# Reshaping a nanobody against an acyl carrier protein

The target was an acyl carrier protein from Vallitalea.

Target sequence: MVLGYVQKTIAEKIGVEKPKEISLEFSFVEDKRMNEDEFFSMLEDLEEEMQIDLVDYAWKFETVKQLVDYINRHK

Starting nanobody, numbered sequentially along the chain: QVQLVESGGGLVQAGGSLRLSCAASGRTARIIRAGWFRQAPGKEREFVAVVSWLFGDTDYAHSVKGRFTISRDNAKNTVYLQMNSLKPEDTAVYYCAVEVWRGGGLSETYWGQGTQVTVSS

Backbone model:
Amino acid sequence: MVLGYVQKTIAEKIGVEKPKEISLEFSFVEDKRMNEDEFFSMLEDLEEEMQIDLVDYAWKFETVKQLVDYINRHK
Amino acid sequence: QVQLVESGGGLVQAGGSLRLSCAASGRTARIIRAGWFRQAPGKEREFVAVVSWLFGDTDYAHSVKGRFTISRDNAKNTVYLQMNSLKPEDTAVYYCAVEVWRGGGLSETYWGQGTQVTVSS
């Protein structure tokens, strides 16, 4: 599932042991759990897994929900 | 791939204020940070301020903290430097820079051509 992959990828970047606890409302911008380099690296990892362009559209993804919804619309 | 154009430099008296602008054009989608550097005659270029492009986090050189404020407007691809309480020591050519994500944890830095700021006593 897209949400599961996104949660796993985030967990790897910020060192969270329970990926499923990362909520849809998690904000990349406001929660301050990753820096912008880690955010772009996360998007690259998801591009490789999902085979869709994400890095060029990074500005669209403030929350986990926005990222997941975008991926579901374009996969 | 990215072109930068600075503006807003000039001559100002000590204690005064000045606002610099830097407009980015070209392939701007992957900008991750924007910042200002300065170089006084006979000195090395030094860091002044940086802002992360999407997240808005800022950092400053100790010598300008509390007096200078960096900001950006993502819709206009523009970064600003508000310079208050200017001192003669702030006299320099000010350069805009952006870091653009290249992938794999790598980035490339693009530079503006600089704008002169002169602070008189």
């Amino acid at each position: 599932m897209v949400l599961g992959y996104v949660q796993k990828t985030i967990a790897e970047k910020i060192g969270v042991e329970k990926p499923k606890e990362i909520s849809l409302e998690f904000s990349f911008v406001e929660d301050k759990r990753m820096n912008e380099d880690e955010f772009f690296s996360m998007l690259e990892d998801l591009e490789e897994e999902m085979q869709i362009d994400l890095v060029d559209y990074a500005w669209k993804f403030e929350t986990v929900k926005q990222l997941v919804d975008y991926i579901n619309r374009h996969k | 791939q990215v072109q930068l154009v600075e503006s807003g430099g000039g001559l100002v008296q000590a204690g005064g204020s000045l606002r610099l602008s830097c407009a980015a054009s070209g392939r701007t989608a992957r900008i991750i940070r924007a910042g200002w550097f300065r170089q006084a005659p006979g000195k090395e270029r030094e860091f002044v301020a940086v802002v992360s492009w999407l997240f808005g986090d800022t950092d400053y050189a100790h010598s300008v903290k509390g007096r200078f404020t960096i900001s950006r407007d993502n819709a206009k691809n523009t970064v600003y430097l508000q310079m208050n309480s200017l001192k003669p020591e702030d006299t320099a050519v000010y350069y805009c820079a952006v870091e653009v994500w290249r992938g794999g944890g790598l980035s490339e830095t693009y530079w503006g051509q600089g704008t002169q700021v002169t602070v008189s006593s």

Every structure and outcome here is a computed prediction, not a laboratory measurement.

## The three binding loops

The first variant carried I32M in CDR1 and F55H in CDR2. The binder's I32 had rested on target F40, while its F55 lay against target F28, V29, N35, E36 and F39. The variant was predicted to bind far worse than the start. It could not be placed reliably on the target, leaving no contacts to explain why.

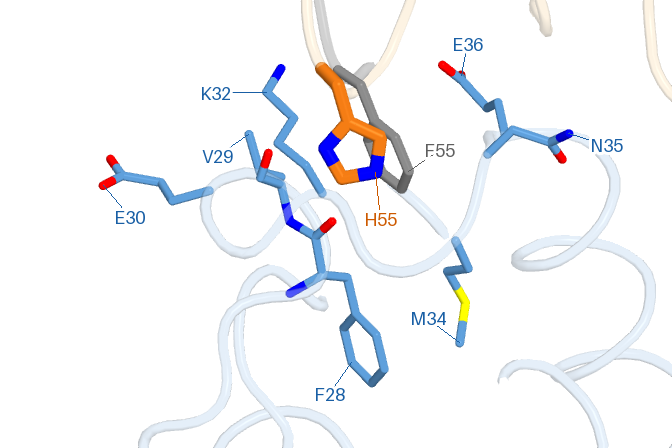
F55H overlaid on the starting pose near target F28, V29 and E36, with the old side chain gray, the new one orange and target residues blue. The close-ups each come from a single predicted structure, whose polar contacts are dashed; a bond that most other predictions lack is treated as absent in the text.

I32Y and F55W put larger aromatic rings at the same two sites. Predicted affinity was lower than for the start. Tyrosine reached target D37 as well as F40, and tryptophan kept the phenylalanine's partners, so the contacts did not account for the decline.

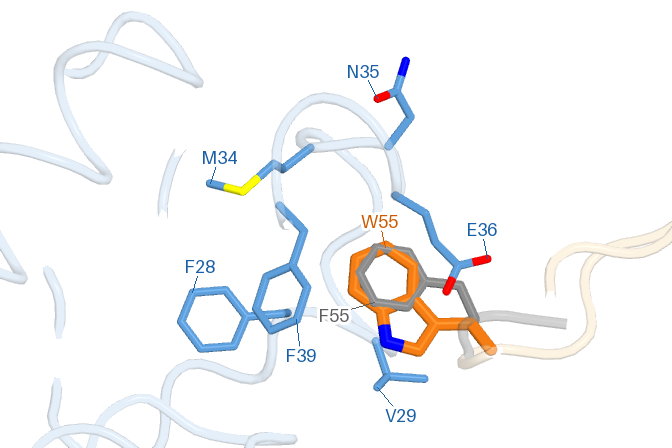
F55W beside target F28, V29, E36 and F39.

Next came R30L and W101L. The arginine had touched target V55 and formed a salt bridge with D56; the CDR3 tryptophan had covered target D37, F40, S41 and E44, hydrogen bonding to the last. This variant underperformed the start by a wide margin in silico. No dependable pose emerged, possibly because leucine can supply neither polar interaction.

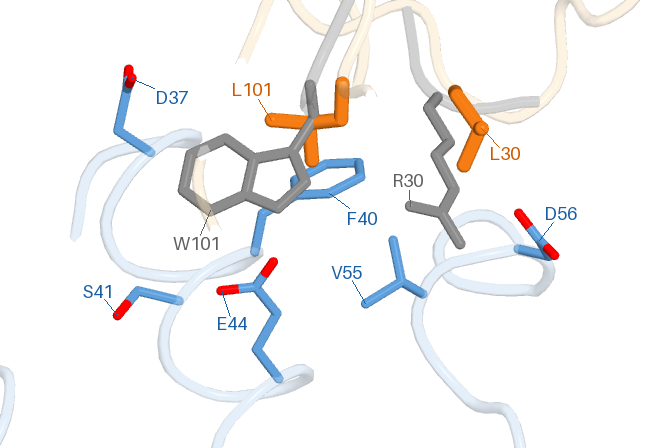
W101L and R30L overlaid on the starting pose near target F40, E44 and D56.

I32M was then paired with S52G, replacing the isoleucine on target F40 and a serine that hydrogen bonded to target E36. The pair was predicted to bind better and became the running best. Methionine touched both target D37 and F40, while glycine only grazed E36. A flexible side chain may have fitted this helix better, or glycine may have given CDR2 room to settle; neither was tested alone.

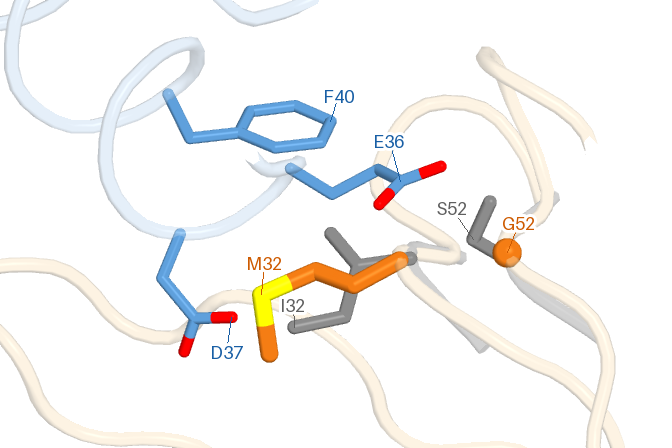
I32M and S52G with target E36, D37 and F40.

## CDR2 and its CDR1 neighbors

R30S, L54M and D57I were made together. The arginine and aspartate had formed salt bridges with target D56 and K32, respectively, and the leucine had nestled among target E36, F39, F40 and W59. Predicted affinity fell far below the running best. Both bridges disappeared, and methionine sat against target F39, A58 and W59 without the leucine's backbone hydrogen bond to E36. Losing several polar anchors at once was the likely cost.

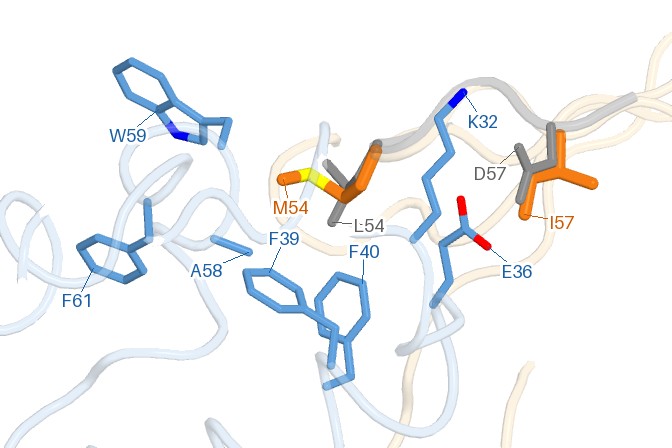
L54M and D57I near target K32, E36, F39 and W59.

L54E and G104N changed that same leucine and a glycine whose backbone bonded to target E44. The variant was predicted to bind far worse, and its position on the target was uncertain. Glutamate would bring a negative charge among aromatic rings and beside target E36, a plausible penalty.

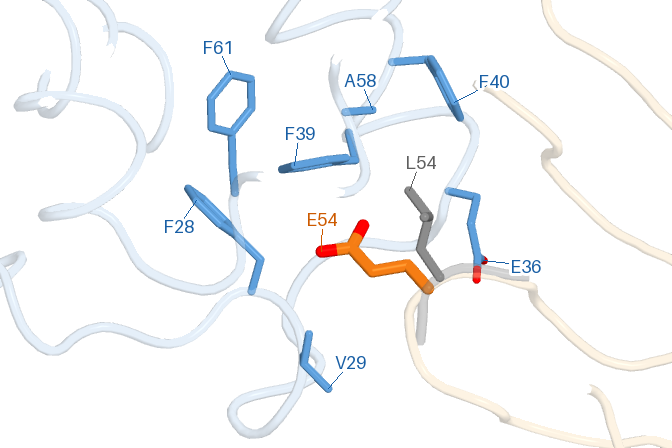
L54E overlaid on the earlier pose among target E36, F39 and F40.

Another variant combined L54E with F55P. The original pair had both contacted target E36 and F39, with backbone hydrogen bonds to E36. It underperformed severely in silico. The nanobody adopted a different pose in which neither new residue held a steady contact. Besides the added charge, proline lacks a backbone NH and restricts loop shape, which may have undone the grip on target E36.

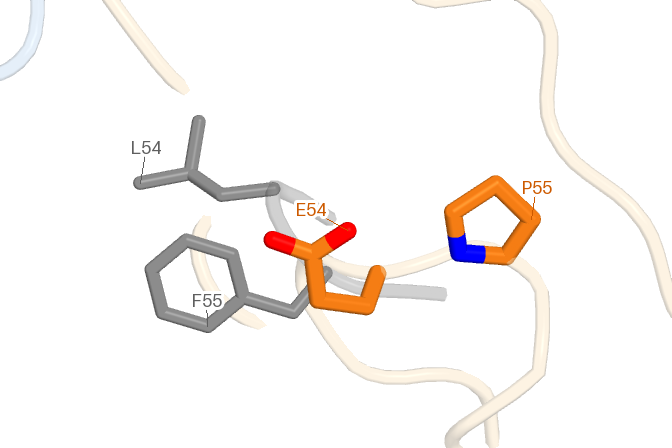
F55P and L54E, with the earlier binder overlaid on the variant's pose and no target residue near enough to draw.

A29P, L54Y and D57I replaced an alanine touching target D56, the leucine beside target F39, and the aspartate paired with target K32. Predicted affinity was much lower. Proline kept the alanine's contact. Tyrosine retained the backbone bond to target E36 but traded F39 for A58, and the salt bridge vanished. The ring may have fitted poorly, though its effect could not be separated from the others.

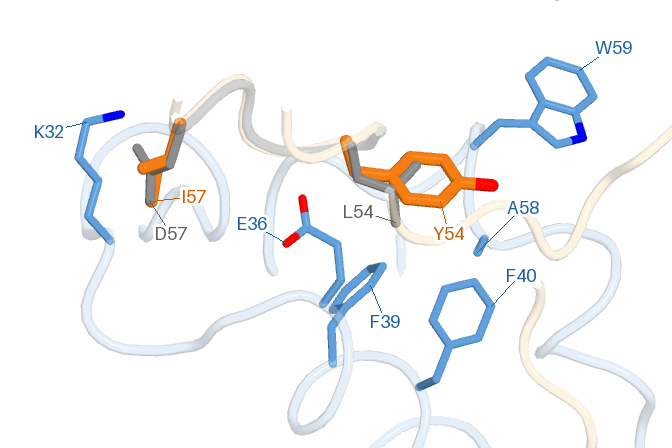
L54Y and D57I beside target K32, E36, F39 and A58.

L54G and F55N again altered the two residues lying against target F28, V29, F39 and W59. The result was predicted to bind far worse than the running best. There was no trustworthy pose, perhaps because glycine and asparagine offered too little surface to cover this hydrophobic patch.

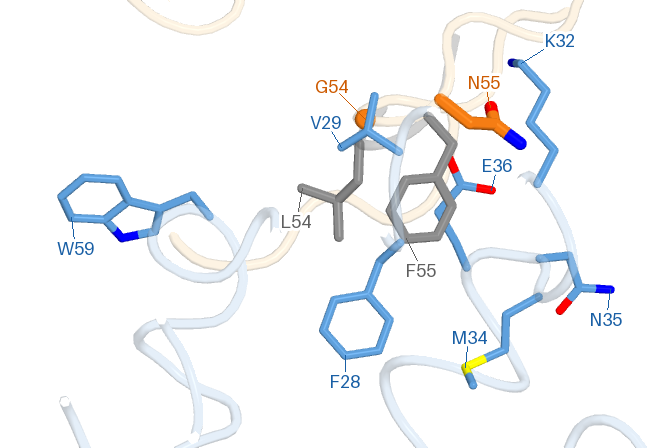
F55N and L54G overlaid on the earlier pose near target F28, V29, E36 and W59.

In CDR1, A29L and M32V changed the alanine on target D56 and the methionine on target D37 and F40. This variant underperformed in silico. Leucine still touched target D56, while valine contacted target E36 and F40. The binder's W53 and L54 both lost their backbone bonds to target E36, suggesting that a change in CDR1 could unsettle CDR2.

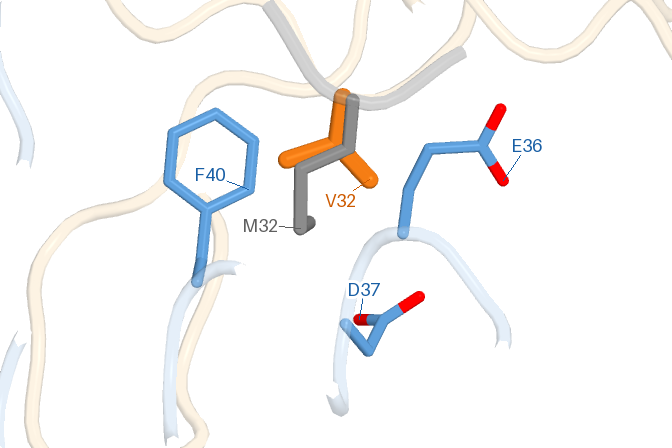
M32V with target E36, D37 and F40.

L54K and F55W returned to the CDR2 pair around target E36 and F39. Predicted affinity was far lower. Lysine hydrogen bonded to the target backbone at A58 and F61, and tryptophan at M34. However, position 54 stopped touching target E36, F40 and W59, and the binder's D57 lost its salt bridge. The new bonds probably could not repay the lost packing and the cost of a charge in hydrophobic surroundings.

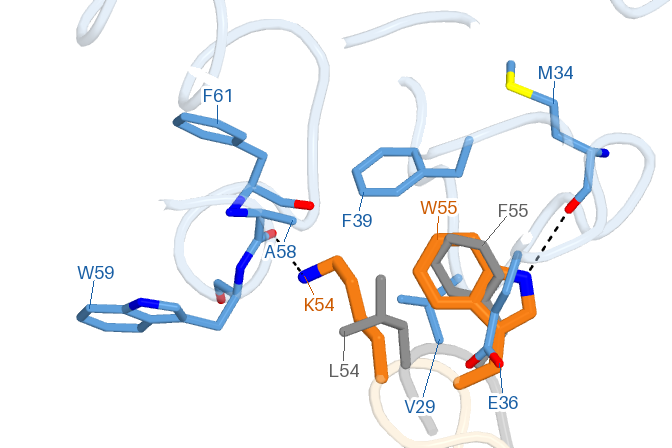
F55W and L54K near target M34, F39, A58 and F61.

## Along the target's D56, W59 and E44

A29N, F55H and W101Y spanned all three loops. Alanine had touched target D56, phenylalanine the patch around target F28, V29 and F39, and tryptophan the target helix from D37 to E44. The combination outperformed the running best in silico and took its place.

Asparagine hydrogen bonded to the side chain and backbone of target D56, and the binder's backbone at N29 and I31 bonded to target W59. The binder's R27 also gained a salt bridge to target D56. Histidine bonded to the target backbone at V29 and M34, and tyrosine to target E44. This wider polar network probably helped, although no single substitution could be credited. F55H had also been in the first variant, so its value may depend on its neighbors.

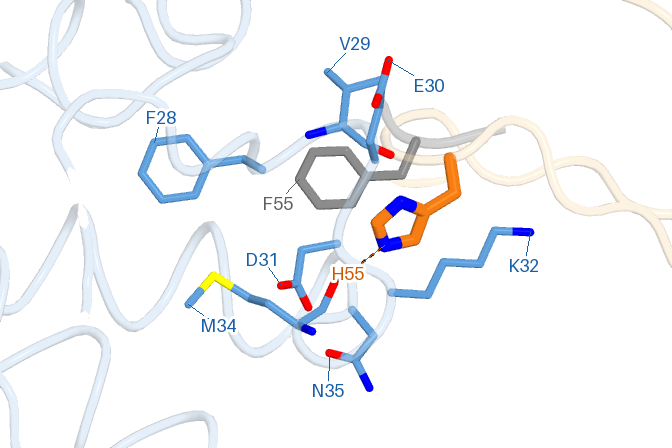
F55H beside target V29, K32 and M34.

On this new background, I31N and Y101F changed the isoleucine whose backbone bonded to target W59 and the tyrosine against target F40 and E44. The variant was predicted to bind far worse and had no reliable pose. Isoleucine may have supported the shape of CDR1, but the tyrosine's hydroxyl was removed too, leaving the cause open.

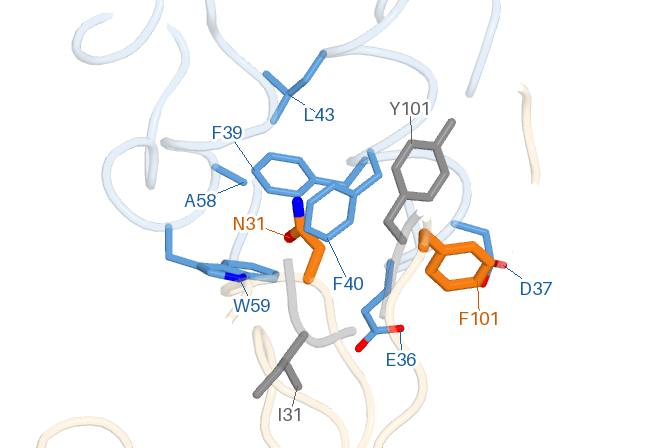
Y101F and I31N overlaid on the earlier pose near target F39, F40 and W59.

M32H and G104F replaced the methionine lying across target E36, D37 and F40 and the glycine bonded to target E44. Predicted affinity dropped sharply. Without a credible pose, one can only suspect that rigid rings were hard to fit where a flexible chain and a bare backbone had been.

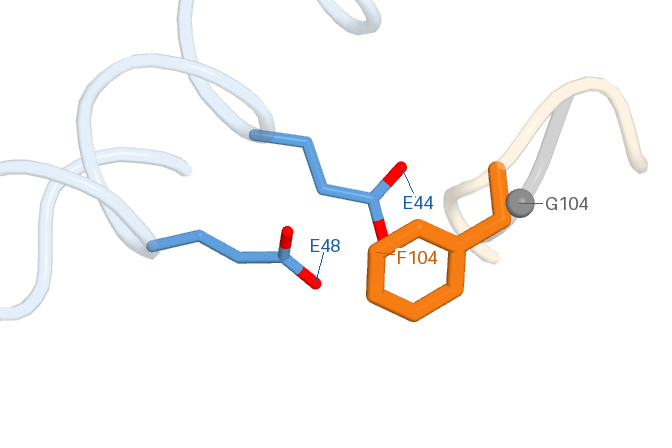
G104F overlaid on the earlier pose beside target E44 and E48.

N29D and M32L altered the asparagine bonded to target D56 and that same methionine. The pair underperformed the running best in silico. Aspartate put a negative charge next to target D56 and lost the hydrogen bonds to it. Leucine missed target D37, and the binder's I31 lost its bond to target W59. Repulsion between the aspartates was a likely contributor.

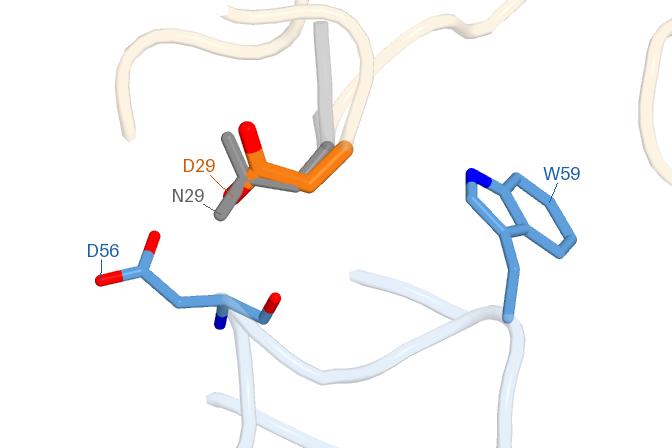
N29D with target D56 and W59.

R27Y, R30L and Y101F exchanged both arginines paired with target D56, along with the tyrosine bonded to target E44. This variant was predicted to bind much worse, and no clear placement emerged. Removing positive charge opposite an acidic residue was a plausible cause, consistent with both earlier variants that replaced the binder's R30.

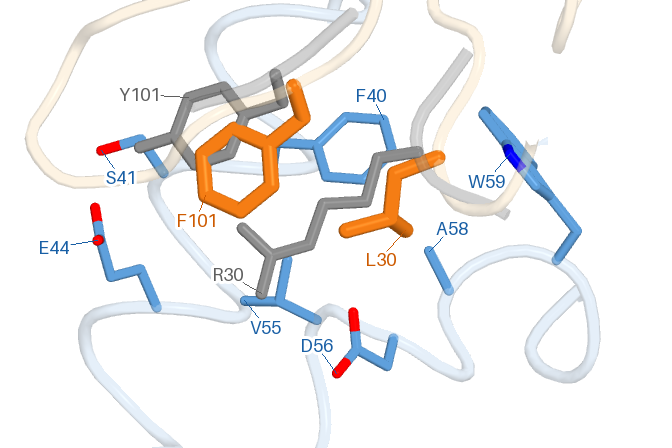
Y101F and R30L overlaid on the earlier pose near target F40, E44 and D56.

## The rings at binder positions 55 and 101

M32L and H55F changed the methionine on the target helix and the histidine bonded to the backbone of target V29 and M34. Predicted affinity was lower. Leucine kept the methionine's partners, and phenylalanine recovered its packing against target F28 and F39. The histidine's hydrogen bonds were gone, however, as were the CDR1 backbone bonds to target W59. In this background, a polar ring may have been worth more than extra hydrophobic contact, though leucine could share the blame.

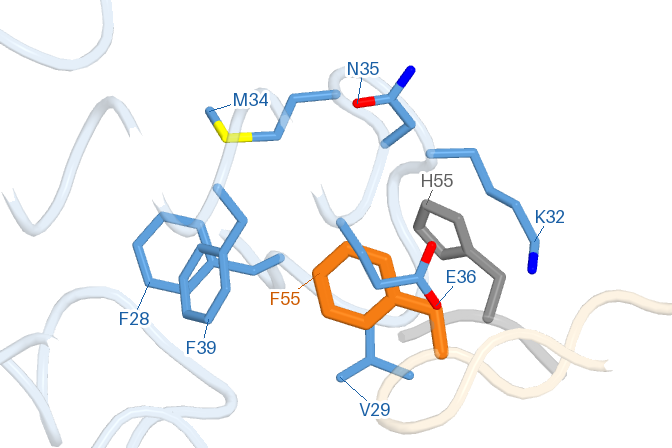
H55F among target F28, V29, M34 and F39.

G56Q and Y101F replaced a glycine with no lasting target contact and the tyrosine that touched target F40 and hydrogen bonded to E44. The variant was predicted to bind better and became the running best. Phenylalanine gave up the hydrogen bond but lay against target F40, E44 and now V55, while glutamine found no steady partner. The binder's D57 lost its bridge to target K32 and sat near the like-charged target E36.

Better hydrophobic packing or an indirect effect on CDR2 may have outweighed those costs. The result also suggested that the two earlier Y101F variants had suffered mainly from their other substitutions.

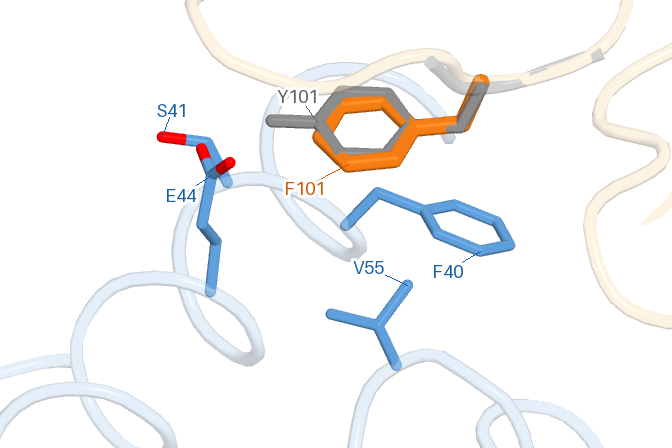
Y101F beside target F40, S41, E44 and V55.

## What this target wants from a binder

That last variant was the best overall, with predicted affinity far higher than the start and a confidently modelled interface. It carried A29N, I32M, S52G, F55H, G56Q and W101F.

Final sequence: QVQLVESGGGLVQAGGSLRLSCAASGRTNRIMRAGWFRQAPGKEREFVAVVGWLHQDTDYAHSVKGRFTISRDNAKNTVYLQMNSLKPEDTAVYYCAVEVFRGGGLSETYWGQGTQVTVSS

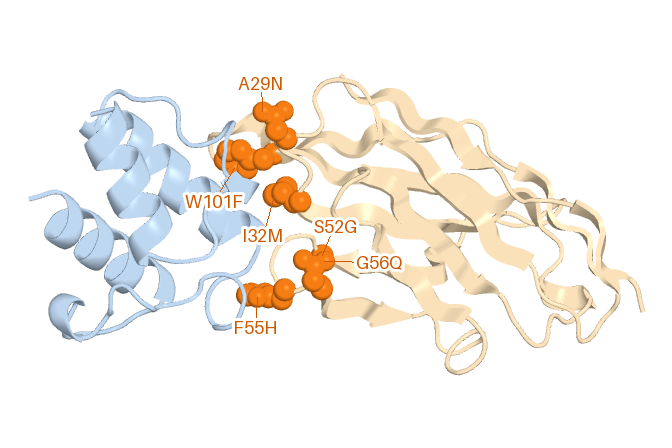
The final complex, with the target pale blue, the binder pale orange and side chains that differ from the start as orange spheres.

The predictions favored a hydrophobic center over target F39, F40 and W59: leucine at binder position 54, flexible methionine at 32 and an aromatic ring at 101. Every variant that replaced the binder's L54 or M32 was predicted to bind worse, although each also carried other substitutions.

Around that center, they favored polar partners for the target's loops and acidic side chains. On the binder, these were asparagine at 29 and arginine at 30 facing target D56, and histidine at 55 reaching the target backbone. The binder's own backbone also carried the interface, with N29 and I31 bonding to target W59, W53 and L54 to target E36, and G104 to target E44.

The predictions argued against charge or a change of shape at binder position 54, an acid at 29, loss of the arginine at 30 and, less certainly, replacing I31 or G104. New hydrogen bonds were no guarantee of higher predicted affinity; the favored designs added them while keeping the leucine seated and the backbone bonds to target E36 intact.